Scientist: The target is a putative ferric-chelate reductase 1-like protein from Prostigmata, possibly just one domain of it.

Target sequence: MHFRFAIAAVLYYYLTSCYVRCFPSGAPHESCETLSPERGHKAPSQPVQYAPFSVVATARNFEPGERIGVEIFQRDSRENFKGFMVQALDAYLHQPIGQFVPTHGMKLLRECAAVSHSDSRPKKAVNLVWQAPPDHSGEVIFRATIVQSKELYYANILAHNAQEYYFST

Starting nanobody: QVKLQESGGGLVQPGESLTLSCAVSVRDIIPVIMGWYRQAPGKQREMVASILLRSFTTYLDSVKGRFTVSRDNTKNTVKLQMNSLKPEDTAIYYCNAVTLEGDKFYAYWGQGTQVTVSS

Co-folded model of the target and the binder:
Amino acid sequence: MHFRFAIAAVLYYYLTSCYVRCFPSGAPHESCETLSPERGHKAPSQPVQYAPFSVVATARNFEPGERIGVEIFQRDSRENFKGFMVQALDAYLHQPIGQFVPTHGMKLLRECAAVSHSDSRPKKAVNLVWQAPPDHSGEVIFRATIVQSKELYYANILAHNAQEYYFST
Amino acid sequence: QVKLQESGGGLVQPGESLTLSCAVSVRDIIPVIMGWYRQAPGKQREMVASILLRSFTTYLDSVKGRFTVSRDNTKNTVKLQMNSLKPEDTAIYYCNAVTLEGDKFYAYWGQGTQVTVSS
Repeated sequence: MHFRFAIAAVLYYYLTSCYVRCFPSGAPHESCETLSPERGHKAPSQPVQYAPFSVVATARNFEPGERIGVEIFQRDSRENFKGFMVQALDAYLHQPIGQFVPTHGMKLLRECAAVSHSDSRPKKAVNLVWQAPPDHSGEVIFRATIVQSKELYYANILAHNAQEYYFST
Repeated sequence: QVKLQESGGGLVQPGESLTLSCAVSVRDIIPVIMGWYRQAPGKQREMVASILLRSFTTYLDSVKGRFTVSRDNTKNTVKLQMNSLKPEDTAIYYCNAVTLEGDKFYAYWGQGTQVTVSS
């Protein structure tokens, strides 16, 4: 399904989807293109600098088949989240890369190199494991949409790379 | 502010075990990294073990299989179980916690606890 909308919608699609060619076949899921739970866009995303949540990945560089840990967590113990979607993108091509390791309570969106929640219970933290492609080295970035309620969510939160701490301290 | 208090150091014989514990006092923020460093006389401080996030551990090669790091996020404590201790493990052991505040990492250190393995 192709969505033609105002300039904001087109820009949002361009920044969040796996690439224009995902359109033609009625792509398996709209959420891949928007990084949002299916149909949740009754309000604009909140500014990410105000998100009471953070995303951290254990590394940015990967070797073939390497596993990288990704955690979403609350920064304010009073603020829980109910939903999430995390997508892995090649750091330079901005195309989906690798796959998340299956875990109970989560849904994989394999064509998008993404993973989402499968229940809406309040969460303080979520631990994810991503697995690199088996055939090359590279760099990966992770971006998340984190949902507190139908109308309160933060799209495009980028993961911090904890690997940098070890080298800078 | 984050404050760290180590305990559990002491004098032991080779082959014995110790458990180090560190209470991490946090007011607003859960540490992203917790772990242990050590410094022997005349040597540079080195990382011994860390837990990144809630479950990803890293160890100094010479302690792998002998030392185990764990954290209890409910109590904000980190522990180092040290088995099969050797004289070369003698050092001051420092607890470390790292927070993500805004978009910057901040490191906090304990005062250290002495571990001595007699030779």

How does this binder sit?

Colleague: We have no binding measurements, so every structure and outcome here is a computed prediction. Numbering runs sequentially along each chain, without an antibody scheme. In CDR2, the binder's Leu52, Leu53 and Phe56 cover a patch including target Val56, Thr58 and Gly69, while its Arg54 forms a salt bridge with target Glu71. In CDR1, Val32 rests on target Phe73. Binder Ile33, Val98, Phe105 and Ala107 gather around the target's helical Tyr165, Ser50 hydrogen-bonds to target Tyr166, and Leu100 meets target His160.

Scientist: Where does the Leu52Ile+Thr58Asn+Ala107Gly variant land relative to the start?

Colleague: Above it in the predictions, so it becomes the current lead. Ile52 keeps leucine's contact with target Thr58 but loses Ala162, and Gly107 only grazes target Tyr165. The binder's own position 58 makes no stable contact either way. Meanwhile, binder Leu53, Arg54 and Phe56 pick up target Thr58, Asn127 and Ile68, respectively. CDR2 may settle better, though no single replacement can take the credit.

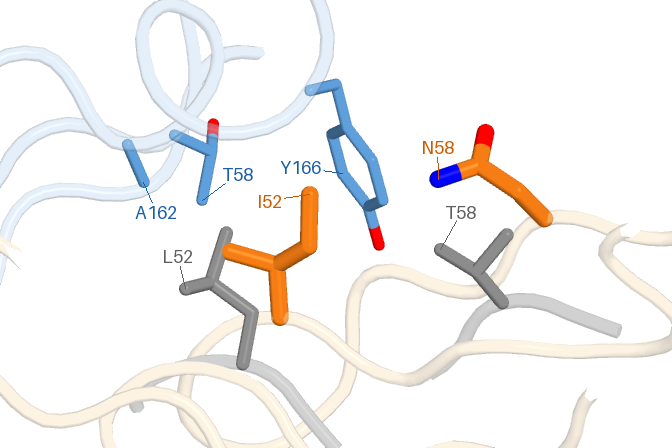
Leu52Ile and Thr58Asn near target Thr58, Ala162 and Tyr166, with old side chains in gray, new ones in orange and target residues in blue. Here and below, any dashes link polar atoms that lie close in one sampled model; the text follows the consensus of the predictions, so the two can differ.

Scientist: Does Ile30Lys enhance binding?

Colleague: Yes, it is predicted to, and it joins the current lead. The isoleucine in CDR1 has no lasting target contact, whereas lysine forms a salt bridge with target Glu71 and lies against Phe73. Its charged tip and long hydrocarbon stem seem well matched to an acid beside an aromatic ring.

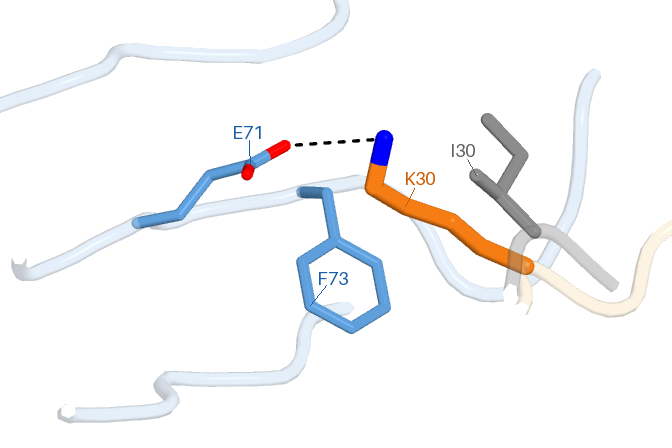
Ile30Lys with target Glu71 and Phe73.

Scientist: Any binding benefit from Arg54Tyr+Asn96Ser?

Colleague: None; it's a predicted liability. In the current lead, Arg54 leans on target Asn127. Tyrosine keeps that contact, adds Glu71 and hydrogen-bonds to the target's Leu128 backbone, while Ser96 loses asparagine's faint contact with target Tyr165. Removing a positive charge near Glu71 might cost something, but the contacts don't settle the cause.

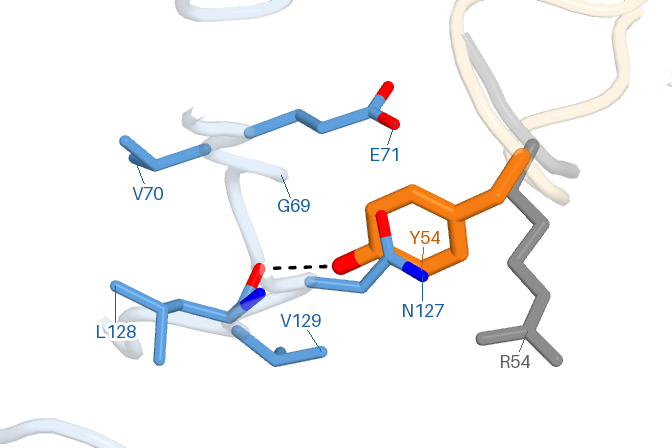
Arg54Tyr near target Glu71, Asn127 and Leu128.

Scientist: Where does Phe56Tyr+Asn96Leu+Leu100Lys land against the current lead?

Colleague: Far below it, with no reliable pose predicted. Binder Phe56 normally spreads over target Thr58, Arg67, Ile68 and Gly69, Asn96 brushes Tyr165, and Leu100 rests on His160. A hydroxyl or a charge could disturb those packed sites, but any of the three replacements may be responsible.

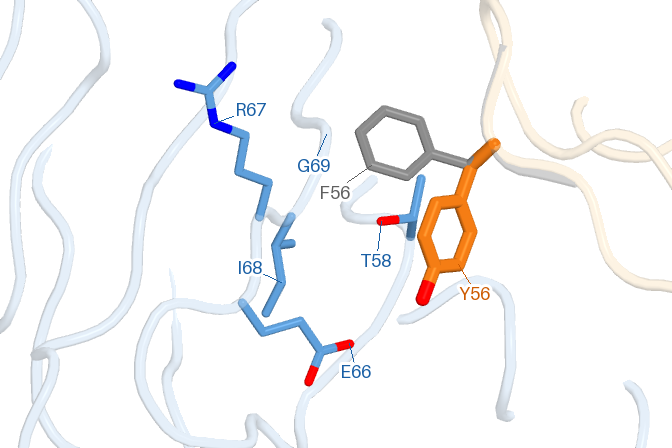
Phe56Tyr laid onto the earlier pose, near target Thr58, Arg67, Ile68 and Gly69.

Scientist: Does Lys30His+Gly102Tyr+Gly107Trp strengthen binding?

Colleague: No, the predicted binding weakens. His30 still touches target Phe73 but lacks the salt bridge to Glu71, plausibly because histidine is shorter and mostly neutral. Tyr102, like the glycine, only skims the target. Trp107 packs against target Tyr165, and binder Ile52 and Asn58 reach Tyr166, yet those gains apparently fall short.

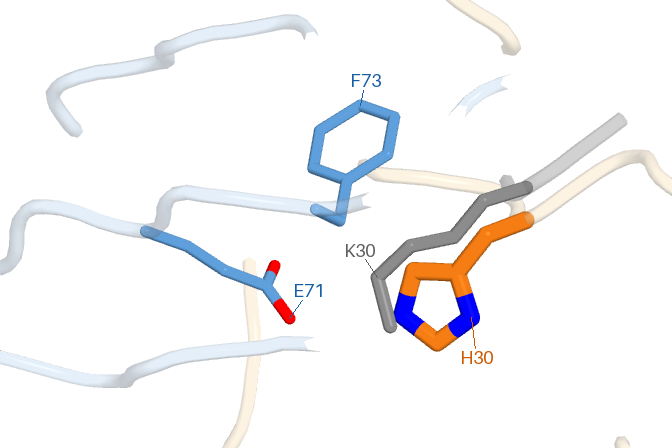
Lys30His with target Glu71 and Phe73.

Scientist: Is there any benefit from Gly102Glu?

Colleague: No, it's a severe predicted liability, leaving no dependable pose. Gly102 in CDR3 makes only glancing contact with target Arg75 and His160. An acid near arginine sounds attractive, but the loop may need glycine's flexibility or may tolerate a charge poorly here.

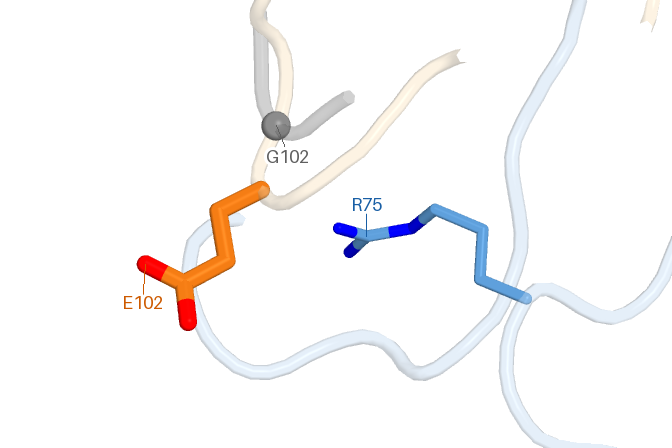
Gly102Glu near target Arg75.

Scientist: How does Lys30Val+Leu53Gly+Tyr106Val compare with the current lead?

Colleague: It is predicted to fall below it. Val30 touches target Phe73 and Arg75, with a backbone hydrogen bond to the latter, but cannot form the Glu71 salt bridge. Gly53 gives up leucine's packing across target Val56, Thr58, Val70 and Glu71, and Val106 loses a light touch on Tyr165. Binder Val32 and Ile52 now meet target Val56, probably a poor substitute for what is lost.

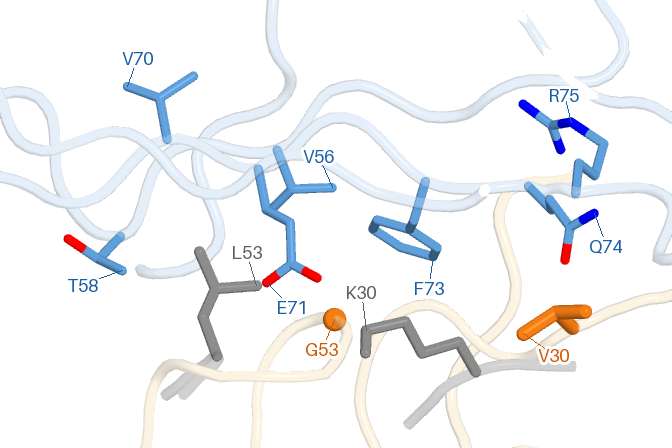
Lys30Val and Leu53Gly near target Val56, Thr58, Glu71, Phe73 and Arg75.

Scientist: Does Ser50Asn+Leu53Val+Leu100Thr improve binding?

Colleague: No, predicted binding drops sharply, and the pose becomes uncertain. In the current lead, Ser50 just reaches target Tyr166, Leu53 lies on the strands and Leu100 meets His160. Valine and threonine are shorter and branch nearer the backbone, so they may not reach as the leucines do, but the three effects can't be separated.

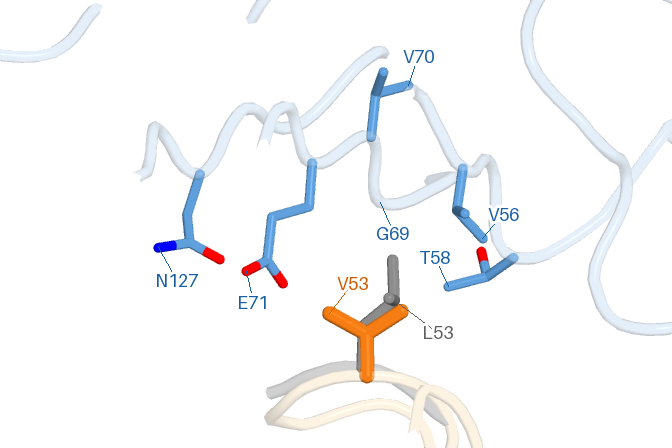
Leu53Val laid onto the earlier pose, near target Val56, Thr58, Val70 and Glu71.

Scientist: Anything to gain from Phe56Leu+Val98Ile?

Colleague: No, a large predicted loss, with no trustworthy pose. Both replacements stay hydrophobic, so shape is the likelier issue. Leucine lacks the flat ring that binder Phe56 lays along target Arg67 to Gly69, and isoleucine could crowd the spot where Val98 meets target Tyr165.

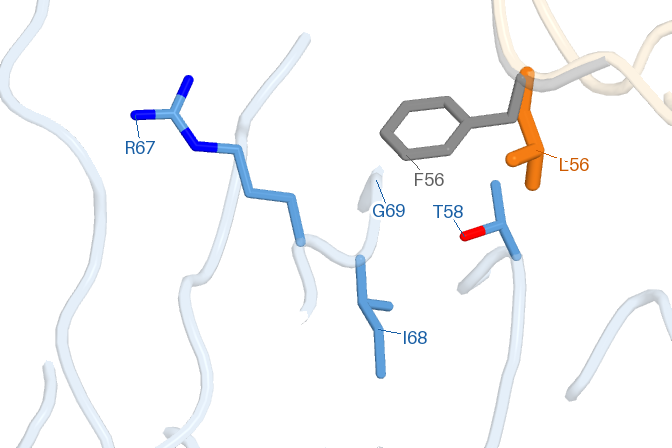
Phe56Leu laid onto the earlier pose, near target Thr58, Arg67, Ile68 and Gly69.

Scientist: Where does Asp103Ser+Tyr106Phe land?

Colleague: Below the current lead, by prediction. Asp103 in CDR3 hydrogen-bonds to target His160 and packs against it, while the shorter, uncharged serine hardly reaches it. Phe106 also loses tyrosine's marginal contact with target Tyr165. The missing hydrogen bond is the likelier cost, though it isn't isolated.

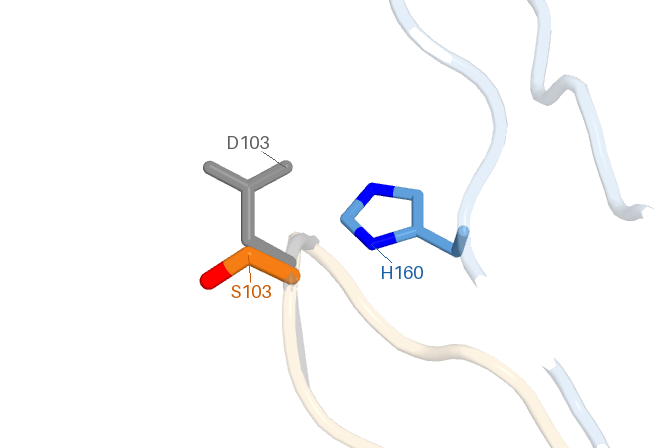
Asp103Ser with target His160.

Scientist: Does Lys30Arg+Asp103Ser enhance binding?

Colleague: No, it greatly reduces predicted binding, and the pose shifts. Arg30 keeps both the salt bridge to target Glu71 and the contact with Phe73, but Ser103 again lets go of His160. The drop is larger than in the previous step, so arginine's bulkier head may not be a harmless substitute, although its contacts don't show why.

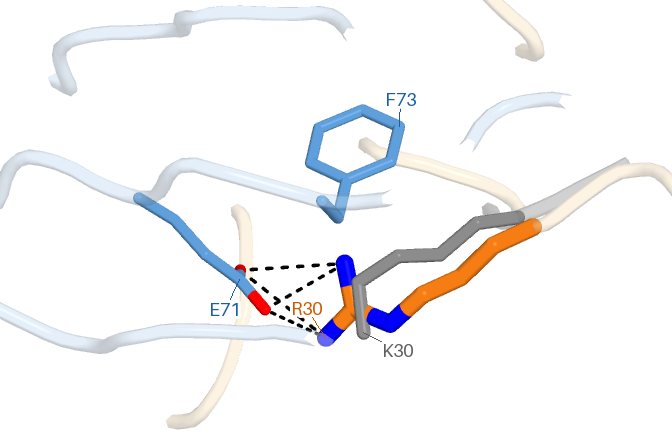
Lys30Arg with target Glu71 and Phe73.

Scientist: Any benefit from Ile52Leu+Leu53Gly+Arg54Phe?

Colleague: None; it's predicted to do worse, in a shifted pose. Leu52 meets target Val56 instead of Thr58, and Gly53 keeps little contact. Phe54 leaves target Asn127 for Phe73 and makes a backbone hydrogen bond to Glu71. Binder Lys30 trades Glu71 and Phe73 for a hydrogen bond to Gln74, while Asp28 reaches target Ser77 and Arg78. Removing the Leu53 side chain may let the binder slide.

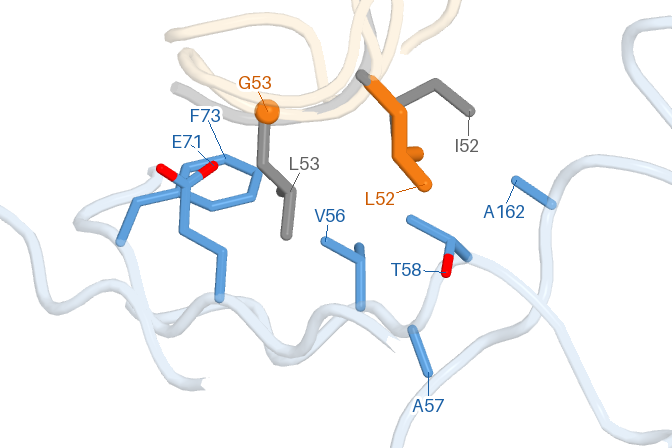
Ile52Leu and Leu53Gly, with the old binder laid onto the new pose, near target Val56, Thr58, Glu71 and Phe73.

Scientist: Where does Val32Leu stand against the current lead?

Colleague: Far beneath it, and the prediction finds no convincing pose. Binder Val32 sits against target Phe73. Leucine adds just one carbon and moves the branch outward, which suggests a tight space or a loop that depends on valine's shape.

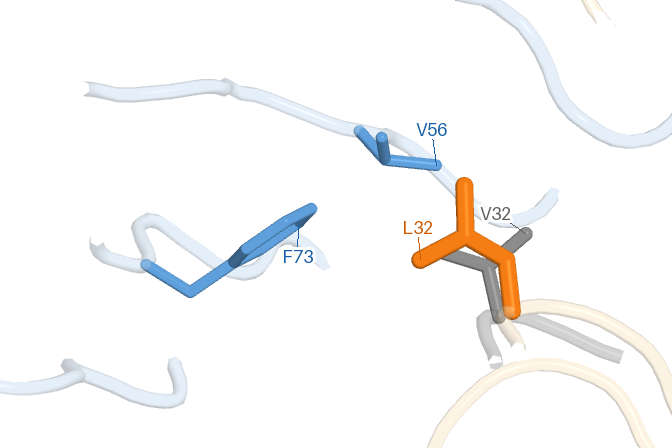
Val32Leu near target Val56 and Phe73.

Scientist: Does Ile29Leu+Pro31Ile improve binding?

Colleague: Yes, predicted binding improves, and both carry forward into the current lead. Neither position makes a steady target contact before or after, but nearby binder Val32 switches from target Phe73 to Val56. The effect looks indirect: replacing a rigid proline may let CDR1 reseat, though Leu29 could contribute too.

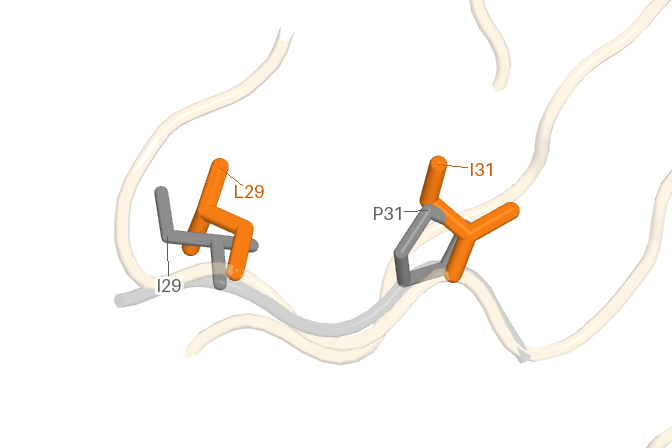
Ile29Leu and Pro31Ile, with no target residue close enough to be drawn.

Scientist: Any binding benefit from Leu53Asn+Phe56Lys+Asp103Tyr?

Colleague: None. It's a major predicted liability, and the pose moves. Asn53 hydrogen-bonds to the target's Val56 backbone and Lys56 forms a salt bridge with target Glu66, but of their former packing partners both keep only Thr58. Tyr103 loses the hydrogen bond to target His160, and the binder's Ser50 loses its bond to Tyr166. New polar links apparently cannot make up for all that.

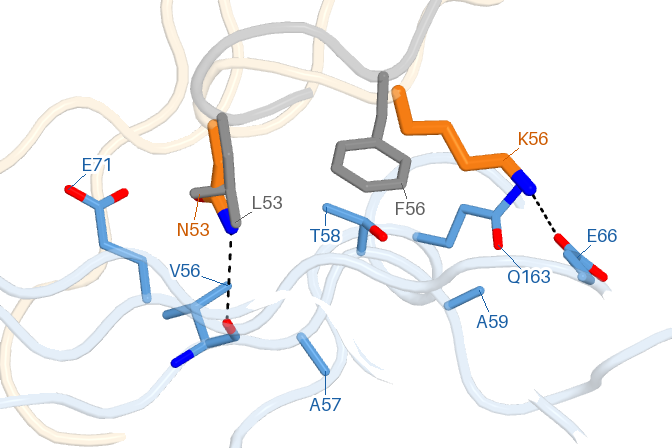
Leu53Asn and Phe56Lys near target Val56, Thr58, Glu66 and Glu71.

Scientist: Where does Phe56Ile land?

Colleague: Below the current lead in the predictions. Isoleucine holds none of the ring's contacts with target Thr58, Arg67, Ile68 and Gly69, and binder Leu53 slips off Val70. Binder Met47 gains target Tyr166 and Arg54 hydrogen-bonds to Asn127, without making up the difference. As a lone replacement, this suggests that hydrophobicity isn't enough here.

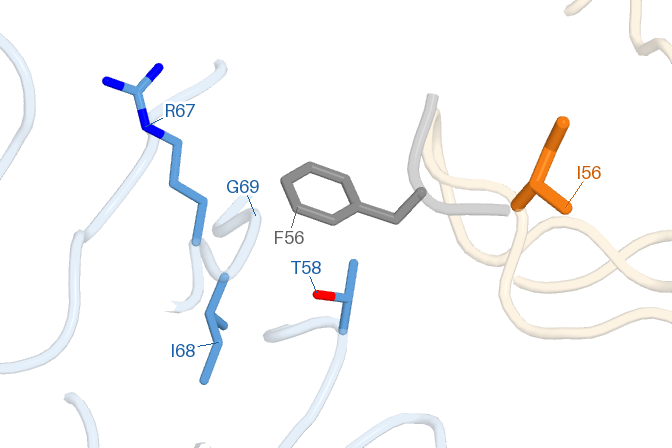
Phe56Ile near target Thr58, Arg67, Ile68 and Gly69.

Scientist: Which design is best overall?

Colleague: The one carrying Ile29Leu+Ile30Lys+Pro31Ile+Leu52Ile+Thr58Asn+Ala107Gly. It is predicted to be far better than the start, with a confidently modelled interface.

Final nanobody: QVKLQESGGGLVQPGESLTLSCAVSVRDLKIVIMGWYRQAPGKQREMVASIILRSFTNYLDSVKGRFTVSRDNTKNTVKLQMNSLKPEDTAIYYCNAVTLEGDKFYGYWGQGTQVTVSS

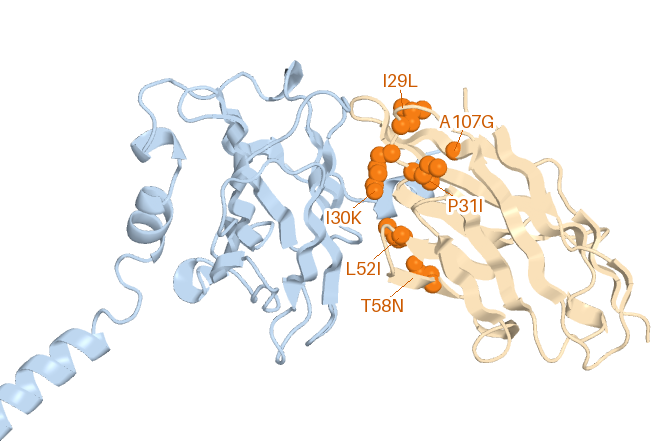
The whole final complex, with the target in pale blue, the binder in pale orange and side chains that differ from the start as orange spheres.

Scientist: So what does this target want from a binder?

Colleague: On the target's strands, the predictions favor lysine at binder position 30 for Glu71 and Phe73, compact valine at 32 and leucine at 53 against Val56, and phenylalanine at 56 along Arg67 to Gly69. Ile52 and Arg54 flank that patch.

Around target Tyr165 and Tyr166, they favor keeping binder Ile33, Val98 and Phe105 for hydrophobic packing, with hydrogen bonds from Ser50 and Asn96. Target His160 pairs with binder Asp103 and Leu100. Support for these is less direct, since none is varied alone.

The clearest things to avoid are leucine at binder position 32, isoleucine at 56 and glutamate at 102. Variants that shrink Leu53 or replace Lys30 or Asp103 also fare worse, always alongside other replacements. Overall, the predictions favor preserving close-fitting packing over trading it for new polar contacts.